User: The target is GrpB from Bacillota: MPGLCAKPIIDILLVVKDSADESAYVPDLEEDGYTLRIREPDWFQHRLFKGPDTDINLHVFSKGSSEIDRMLRFRNWLRINHSDRDKYANVKRNLAHRKWKHVQDYADAKGSIVQEIMGRANVVNEKKG
The starting antibody Fv is: VH: EVQLQQSGPGLVKPSQTLSLTCAISGDAIGGILKRWNWIRQSPSRGLEWLGRTRRRSKKPNDYAVSVKSRITINPDTSKNQFSLQLNSVTPEDTAVYYCARFVFVFIIDDDYDDNYVWGQGTMVTVSS VL: QAVVTQPASVSGSPGQSITISCTGTSSDDEYSNFFSWYQQHPGKAPKLIIYEHDERASGISYRFSGSKSGNTASLTISGLQAEDEANYYCSSEDFKVSFGGGTKVTVL

Predicted starting complex, target first:
Amino acid sequence: MPGLCAKPIIDILLVVKDSADESAYVPDLEEDGYTLRIREPDWFQHRLFKGPDTDINLHVFSKGSSEIDRMLRFRNWLRINHSDRDKYANVKRNLAHRKWKHVQDYADAKGSIVQEIMGRANVVNEKKG
Amino acid sequence: EVQLQQSGPGLVKPSQTLSLTCAISGDAIGGILKRWNWIRQSPSRGLEWLGRTRRRSKKPNDYAVSVKSRITINPDTSKNQFSLQLNSVTPEDTAVYYCARFVFVFIIDDDYDDNYVWGQGTMVTVSS
Amino acid sequence: QAVVTQPASVSGSPGQSITISCTGTSSDDEYSNFFSWYQQHPGKAPKLIIYEHDERASGISYRFSGSKSGNTASLTISGLQAEDEANYYCSSEDFKVSFGGGTKVTVL
């Protein structure tokens, strides 16, 4: 039976020494069943891999990238803010019901809720210093 | 609650195969975010990671260089277990053997759970 | 593969703070290593106390804290208590796992 009930995509972060040096890490990811789908050299040298199933997006950034800090602040905020955690989970479930030709279209559709939540997380972090 | 329960013989003769099993409850071995590992500990070597399963059954497992030629780790999804086989053992292989579920990446999802679970340990002695 | 080193022993009196360092020996690893800390009492399996350098595992007292600077991770135990006497292991984690040699903490 085709998958009529899609699971939310799980976003995973991998930190490497230099994400532009693909030969240093891509073979390991391919051994684990990941496939490179997005290359964004002009945005933090970002790489996005799809897992062996369509329910994982693996984000790769270089050590020291400020985007790593932003993603971890997002995760840590969701761990302590149940309202935003539920809101984010609902958006991801809604997006999981759609067919996506390109992974970038999924990322763009998710961007609004991520930006909204990060707005709240950044205010709290600035006050705590 | 995830628990790892180990089983297998505690005494193995030199040149034979050490064989241990790790049964998983409260989680599924086929989970895409977790890795299933074997670790051993001896007074002379401390904690030594031996290897782990890969998610995909077609891909080779990761093994520590020190045992790569003698080790096999096999998942068994039908029994929700994974095993360790270490061939041609010597007294140097005497150790407490642990199975463990480890994490190697950051999960952004708010359903994160503790992915660092250890079995109870099995003392294996290799002697005549 | 990354090799991590930590001191063989550290001691302190009850109520004091102690710090255990853990240093990776390879700065050229392809992967950015994430440090974890384990506590092990005699006869028991290792118990995770800190992961991702400074995140406390579930149920771990905030007397335990972790930090990282460069290739060096630190575990600090504040308000030292008798039950903290144990071996402490750091590990460096990415696609591959390396353990330190262990630090015996003695409470005087």
Where is the site?

Model: It spans target strand residues Ile10–Val16 and Leu58, helical stretches within Ser23–Asp32 and Met71–Tyr88, and nearby loops. Numbering is sequential along each chain, including the antibody's heavy (HC) and light (LC) chains. All structures and binding changes are computed, not measured.

User: What does HC Phe106→Tyr / LC Tyr51→Asp do?

Model: It ranks about the same, so the start remains the working design. In CDR-H3, Tyr106 preserves phenylalanine's backbone hydrogen bond to target Leu13 and its packing against Leu13 and Leu72. LC framework position 51 loses its hydrogen bond to target Arg79, apparently a tolerable loss.

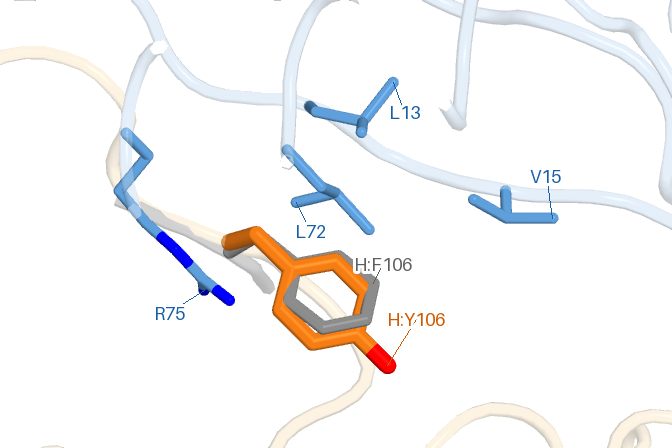
HC Phe106→Tyr near Leu13 and Leu72, with the old side chain gray, the new orange and target residues blue. Each close-up shows one of several predicted models, with close polar atoms joined by dashes; a bond that most other predictions lack is treated as absent in the text.

User: And HC Arg56→Val / Phe106→Asp?

Model: This variant ranks worse. Arg56, in CDR-H2, only grazed target Asp32, so placing a charge against leucines at 106 is the likelier problem, though no reliable pose emerges.

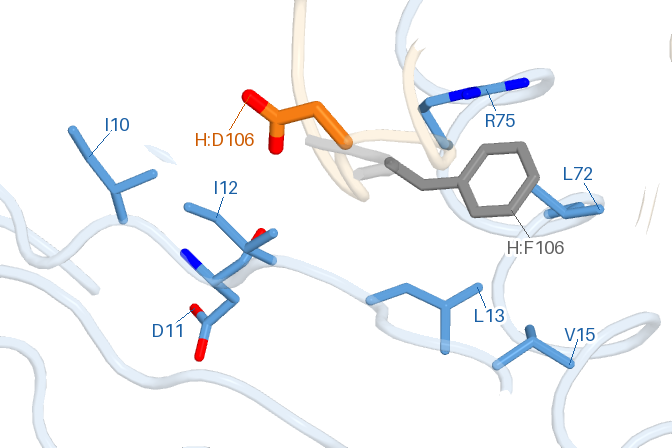
HC Phe106→Asp near target Leu13, Val15 and Leu72.

User: HC Ile32→Val / Ile108→Arg?

Model: The pair is predicted to diminish binding, and its placement is uncertain. Ile32, in CDR-H1, had no stable contact. Ile108, in CDR-H3, bonded to target Asp11's backbone and nestled against Leu13, Met71 and Phe74, a greasy patch probably unsuited to arginine.

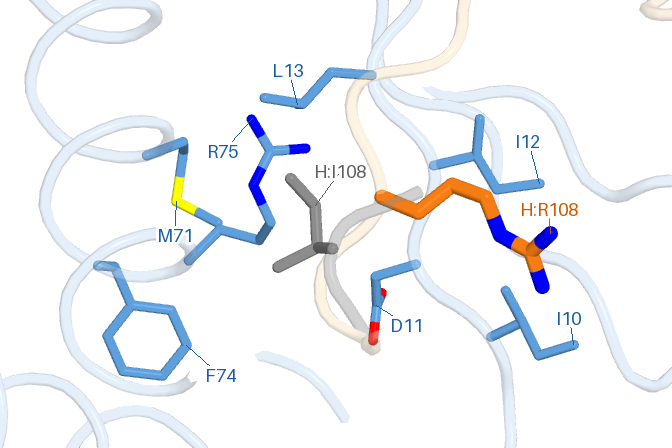
HC Ile108→Arg near target Asp11, Met71 and Phe74.

User: What about HC Leu33→Arg / Arg54→Thr?

Model: It ranks worse, with no dependable pose. Leu33 in CDR-H1 and Arg54 in CDR-H2 merely brushed target Ile12 and Asp28, respectively, so the contacts explain little.

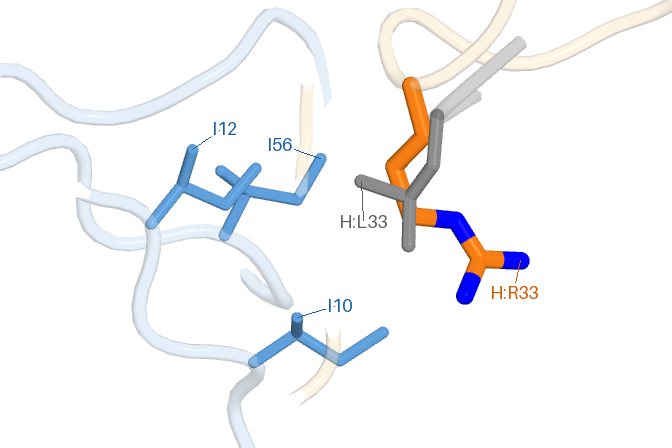
HC Leu33→Arg, overlaid on the earlier pose, near target Ile10 and Ile12.

User: HC Asp111→Glu / LC Glu55→Gln?

Model: This ranks better and becomes the working design. Neither residue at CDR-H3 position 111 holds a stable contact. In CDR-L2, Gln55 trades a salt bridge with target Arg79 for glancing contact with Asn76 and Arg79, while HC Leu33 gains target Leu58. The source of the improvement is unclear.

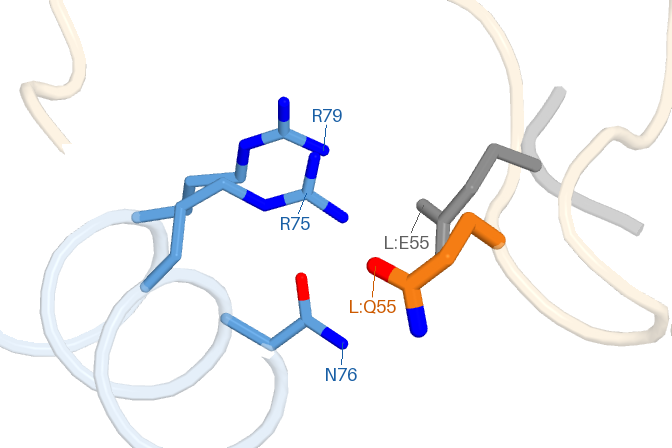
LC Glu55→Gln near target Asn76 and Arg79.

User: HC Ile32→Met / Phe106→Gly?

Model: Predicted binding diminishes sharply, and the pose is unresolved. Ile32 only skimmed target Asp32, whereas glycine removes the ring lying against Leu13, Val15 and Leu72, plausibly the greater loss.

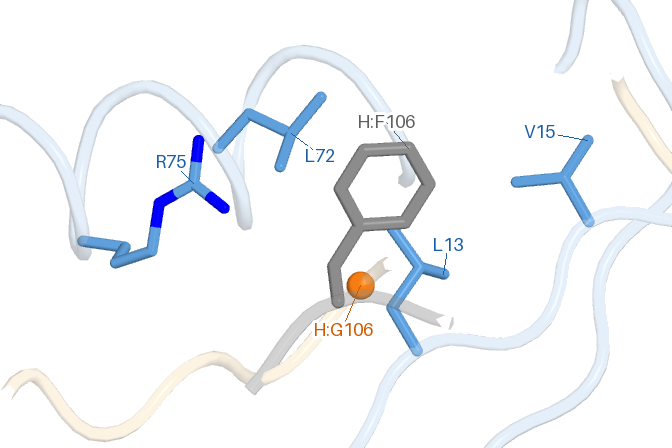
HC Phe106→Gly near target Leu13, Val15 and Leu72.

User: How does HC Leu33→Gly / Arg56→Tyr fare?

Model: It is predicted to boost binding and is carried forward. Position 33 gives up target Tyr34 and Leu58, just grazing Leu14. Tyr56 rests against Asp28, where arginine only brushed Glu31 and Asp32. HC Ile32 now reaches target Leu58, perhaps because glycine makes room, though neither substitution is isolated.

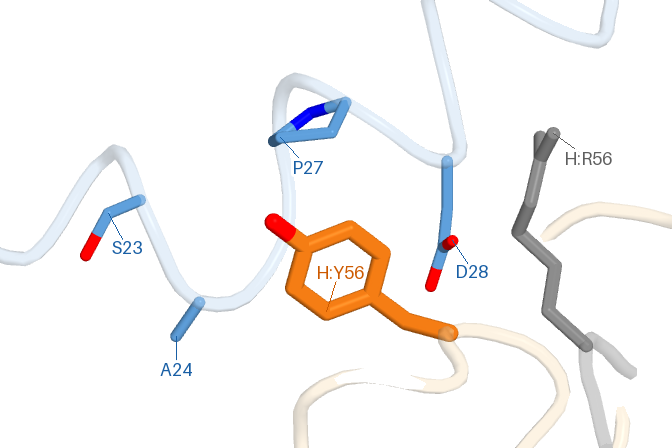
HC Arg56→Tyr near target Pro27 and Asp28, with the old binder overlaid on the new pose.

User: HC Asp109→Leu / Tyr112→Val, both in CDR-H3?

Model: The variant ranks far worse. Asp109 had a salt bridge to target Lys92, a backbone hydrogen bond to Arg85 and contact with Tyr88. Leucine moves to Asp11 and Leu13 as the pose shifts. Val112 meets target Arg79 more closely than tyrosine did, but HC Ile32 loses Leu29 and Leu58.

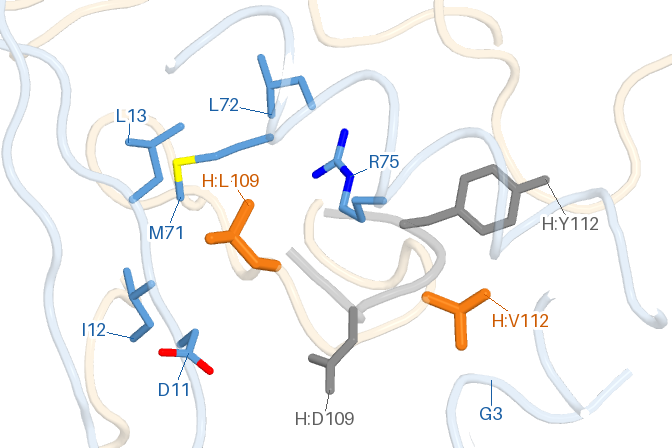
HC Asp109→Leu / Tyr112→Val near target Asp11, Leu13 and Arg75.

User: HC Gly31→Arg / Glu111→Gln?

Model: These are predicted to diminish binding greatly. In CDR-H1, Arg31 loses glycine's faint touch on target Asp32. Glu111 had by now a backbone hydrogen bond to Arg79 and contact with Arg85; Gln111 only skims Arg79, and the pose moves. An acid may better suit those target arginines.

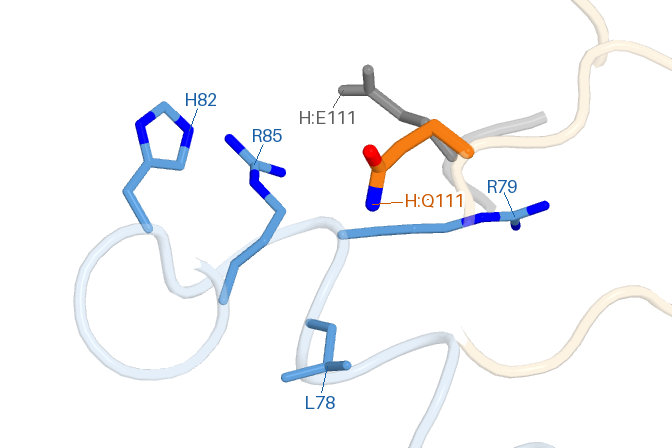
HC Glu111→Gln near target Arg79 and Arg85.

User: And HC Gly31→Pro / Ile32→Leu?

Model: That ranks much worse. Pro31 grazes target Asp32 as glycine did, but Leu32 loses isoleucine's hold on Leu29, Tyr34 and Leu58. Either different branching or a stiffer loop could spoil the fit.

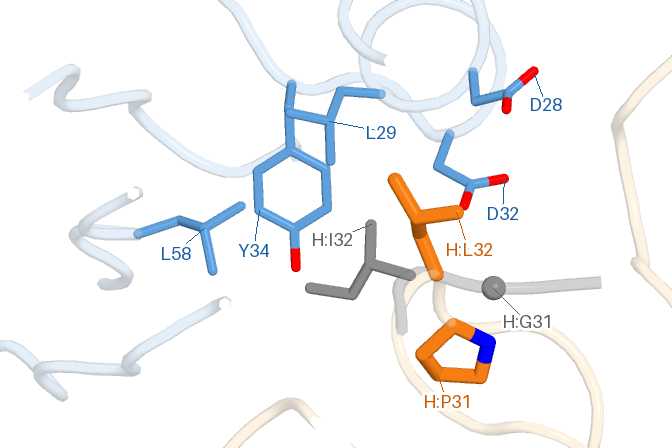
HC Gly31→Pro / Ile32→Leu near target Leu29, Tyr34 and Leu58.

User: HC Asp109→Trp / LC Asp54→Asn?

Model: Predicted binding diminishes steeply, with no trustworthy pose. LC Asp54, in CDR-L2, hardly met target Asn76. More probably, bulky tryptophan cannot occupy aspartate's polar spot by Arg85 and Lys92.

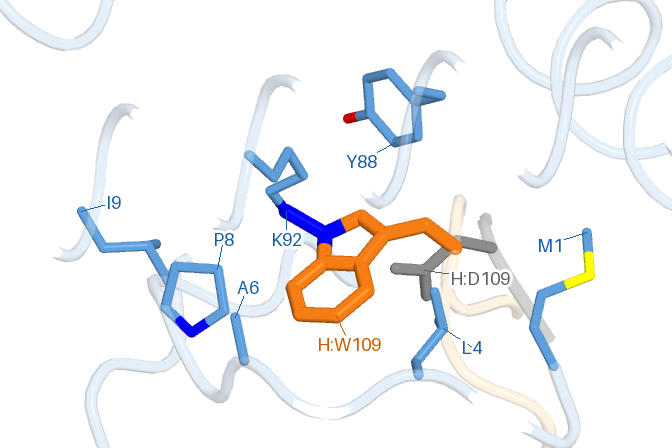
HC Asp109→Trp near target Tyr88 and Lys92.

User: What of HC Gly33→Leu / Ile108→Leu?

Model: It ranks far worse. Leu33 contacts target Leu14 and Leu58, while HC Ile32 loses Tyr34 and Leu58, suggesting the neighbors compete for space. In the shifted pose, Leu108 keeps the Asp11 backbone bond but swaps Phe74 for Ile12 and Leu13.

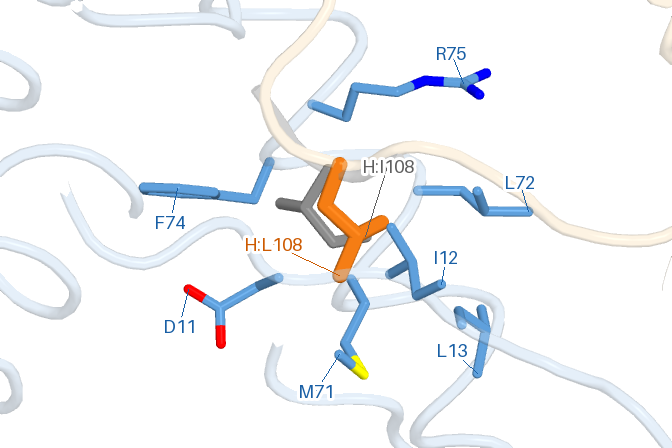
HC Ile108→Leu near target Asp11, Met71 and Phe74.

User: HC Phe106→Leu / LC Tyr51→Asn?

Model: A large predicted drop in binding follows. Leu106 retains target Leu13 and Leu72 but misses Val15, LC Asn51 loses the Arg79 hydrogen bond, and the pose shifts. Since losing that bond was tolerated earlier, the missing ring at 106 seems likelier to blame.

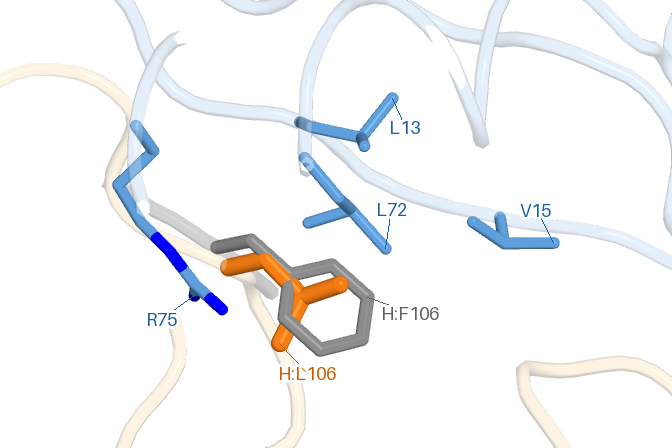
HC Phe106→Leu near target Leu13, Val15 and Leu72.

User: HC Lys59→Leu / Ile107→Leu?

Model: This variant ranks much worse. In CDR-H2, position 59 loosens its contact with target Ala24; in CDR-H3, Leu107 still lies against Ile12. These small changes explain little, although removing a positive charge near an acidic helix may matter.

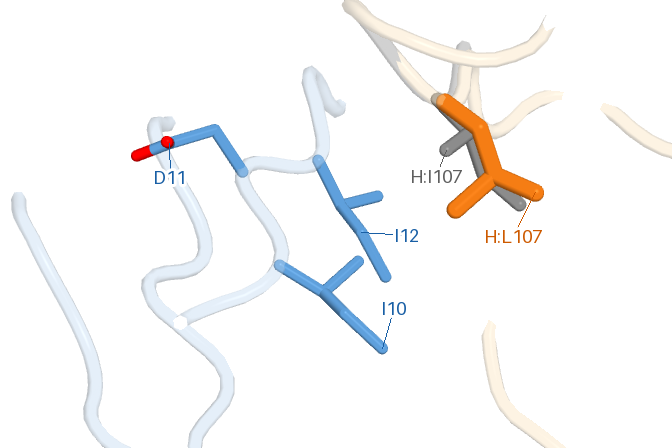
HC Ile107→Leu near target Ile10, Asp11 and Ile12.

User: How about HC Arg55→Tyr / LC Tyr51→Gly?

Model: Together they are predicted to diminish binding heavily. Arg55, in CDR-H2, formed salt bridges with target Glu31 and Asp32, which neutral tyrosine cannot replace. LC Gly51 also drops the Arg79 hydrogen bond, so both may contribute.

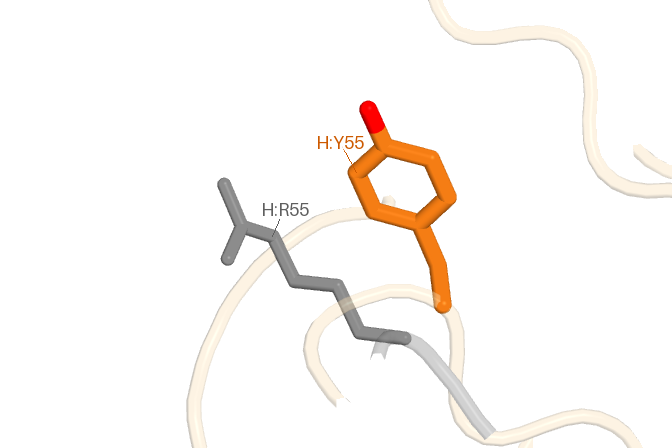
HC Arg55→Tyr, with the old binder overlaid on the new pose and no target residue close enough to draw.

User: LC Tyr31→Glu / Asn33→Asp, in CDR-L1?

Model: The ranking is essentially unchanged, so neither is kept. Glu31 exchanges tyrosine's packing against target Lys63 and Gly64 for a backbone hydrogen bond to Lys63, and Asp33 sits closer to that lysine than asparagine did. HC contacts with target Ala24 and Arg79 lapse, possibly offsetting any gain.

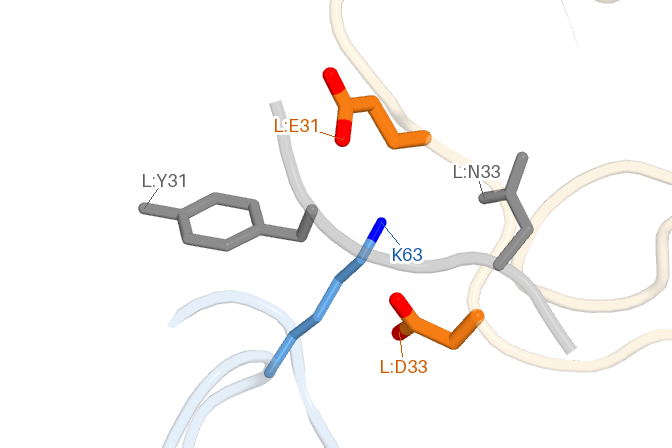
LC Tyr31→Glu / Asn33→Asp near target Lys63, with the old binder overlaid on the new pose.

User: HC Lys59→Arg / Asp109→Asn?

Model: It ranks better and becomes the working design. Arg59 keeps lysine's contact with target Ala24, adding hydrogen bonds to the Ser23 and Ala24 backbone and a salt bridge with Asp28. Asn109 gives up Arg85, Tyr88 and Lys92, lightly touching Arg75, Leu78 and Arg79. Arginine's broad, bond-donating tip plausibly drives the gain, but it isn't tested alone.

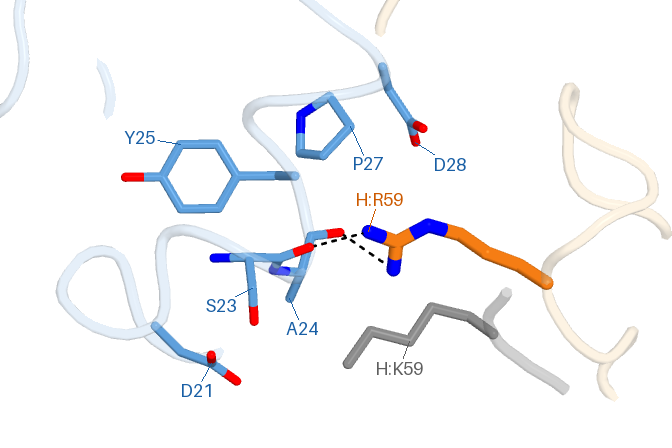
HC Lys59→Arg near target Ser23, Ala24 and Asp28.

User: Which design is best overall?

Model: That one, combining HC Leu33→Gly / Arg56→Tyr / Lys59→Arg / Asp109→Asn / Asp111→Glu with LC Glu55→Gln. It ranks far better than the start, with a moderately confident predicted interface.

Its sequence is: VH: EVQLQQSGPGLVKPSQTLSLTCAISGDAIGGIGKRWNWIRQSPSRGLEWLGRTRRYSKRPNDYAVSVKSRITINPDTSKNQFSLQLNSVTPEDTAVYYCARFVFVFIINDEYDDNYVWGQGTMVTVSS VL: QAVVTQPASVSGSPGQSITISCTGTSSDDEYSNFFSWYQQHPGKAPKLIIYEHDQRASGISYRFSGSKSGNTASLTISGLQAEDEANYYCSSEDFKVSFGGGTKVTVL

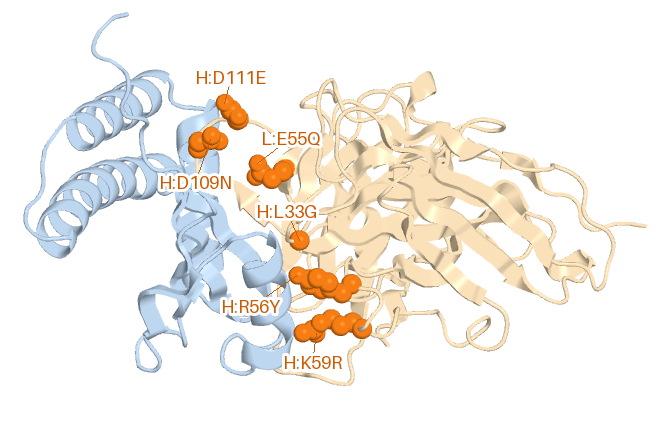
The final complex, target pale blue and binder pale orange, with side chains that differ from the start as orange spheres.

User: What does this target want from a binder?

Model: The predictions favor CDR-H3 pairing backbones with target Asp11 and Leu13, with an aromatic ring at HC 106 and isoleucine at 108 covering the adjacent hydrophobic surface. They also favor HC Ile32 against target Leu29, Tyr34 and Leu58, with glycine beside it at 33.

Charges appear best matched to their surroundings: HC Arg55 and Arg59 face target Asp32 and Asp28, while HC Asp110 and Glu111 and LC Glu52 and Asp94 meet target Arg85, Arg79, Arg75 and Lys63, respectively. HC 109 seems to prefer a small polar residue.

Because substitutions come in pairs, individual preferences are inferences. They argue against losing the ring at HC 106, adding charge at 106 or 108, placing large hydrophobic residues at 109, and assuming leucine can stand in for isoleucine.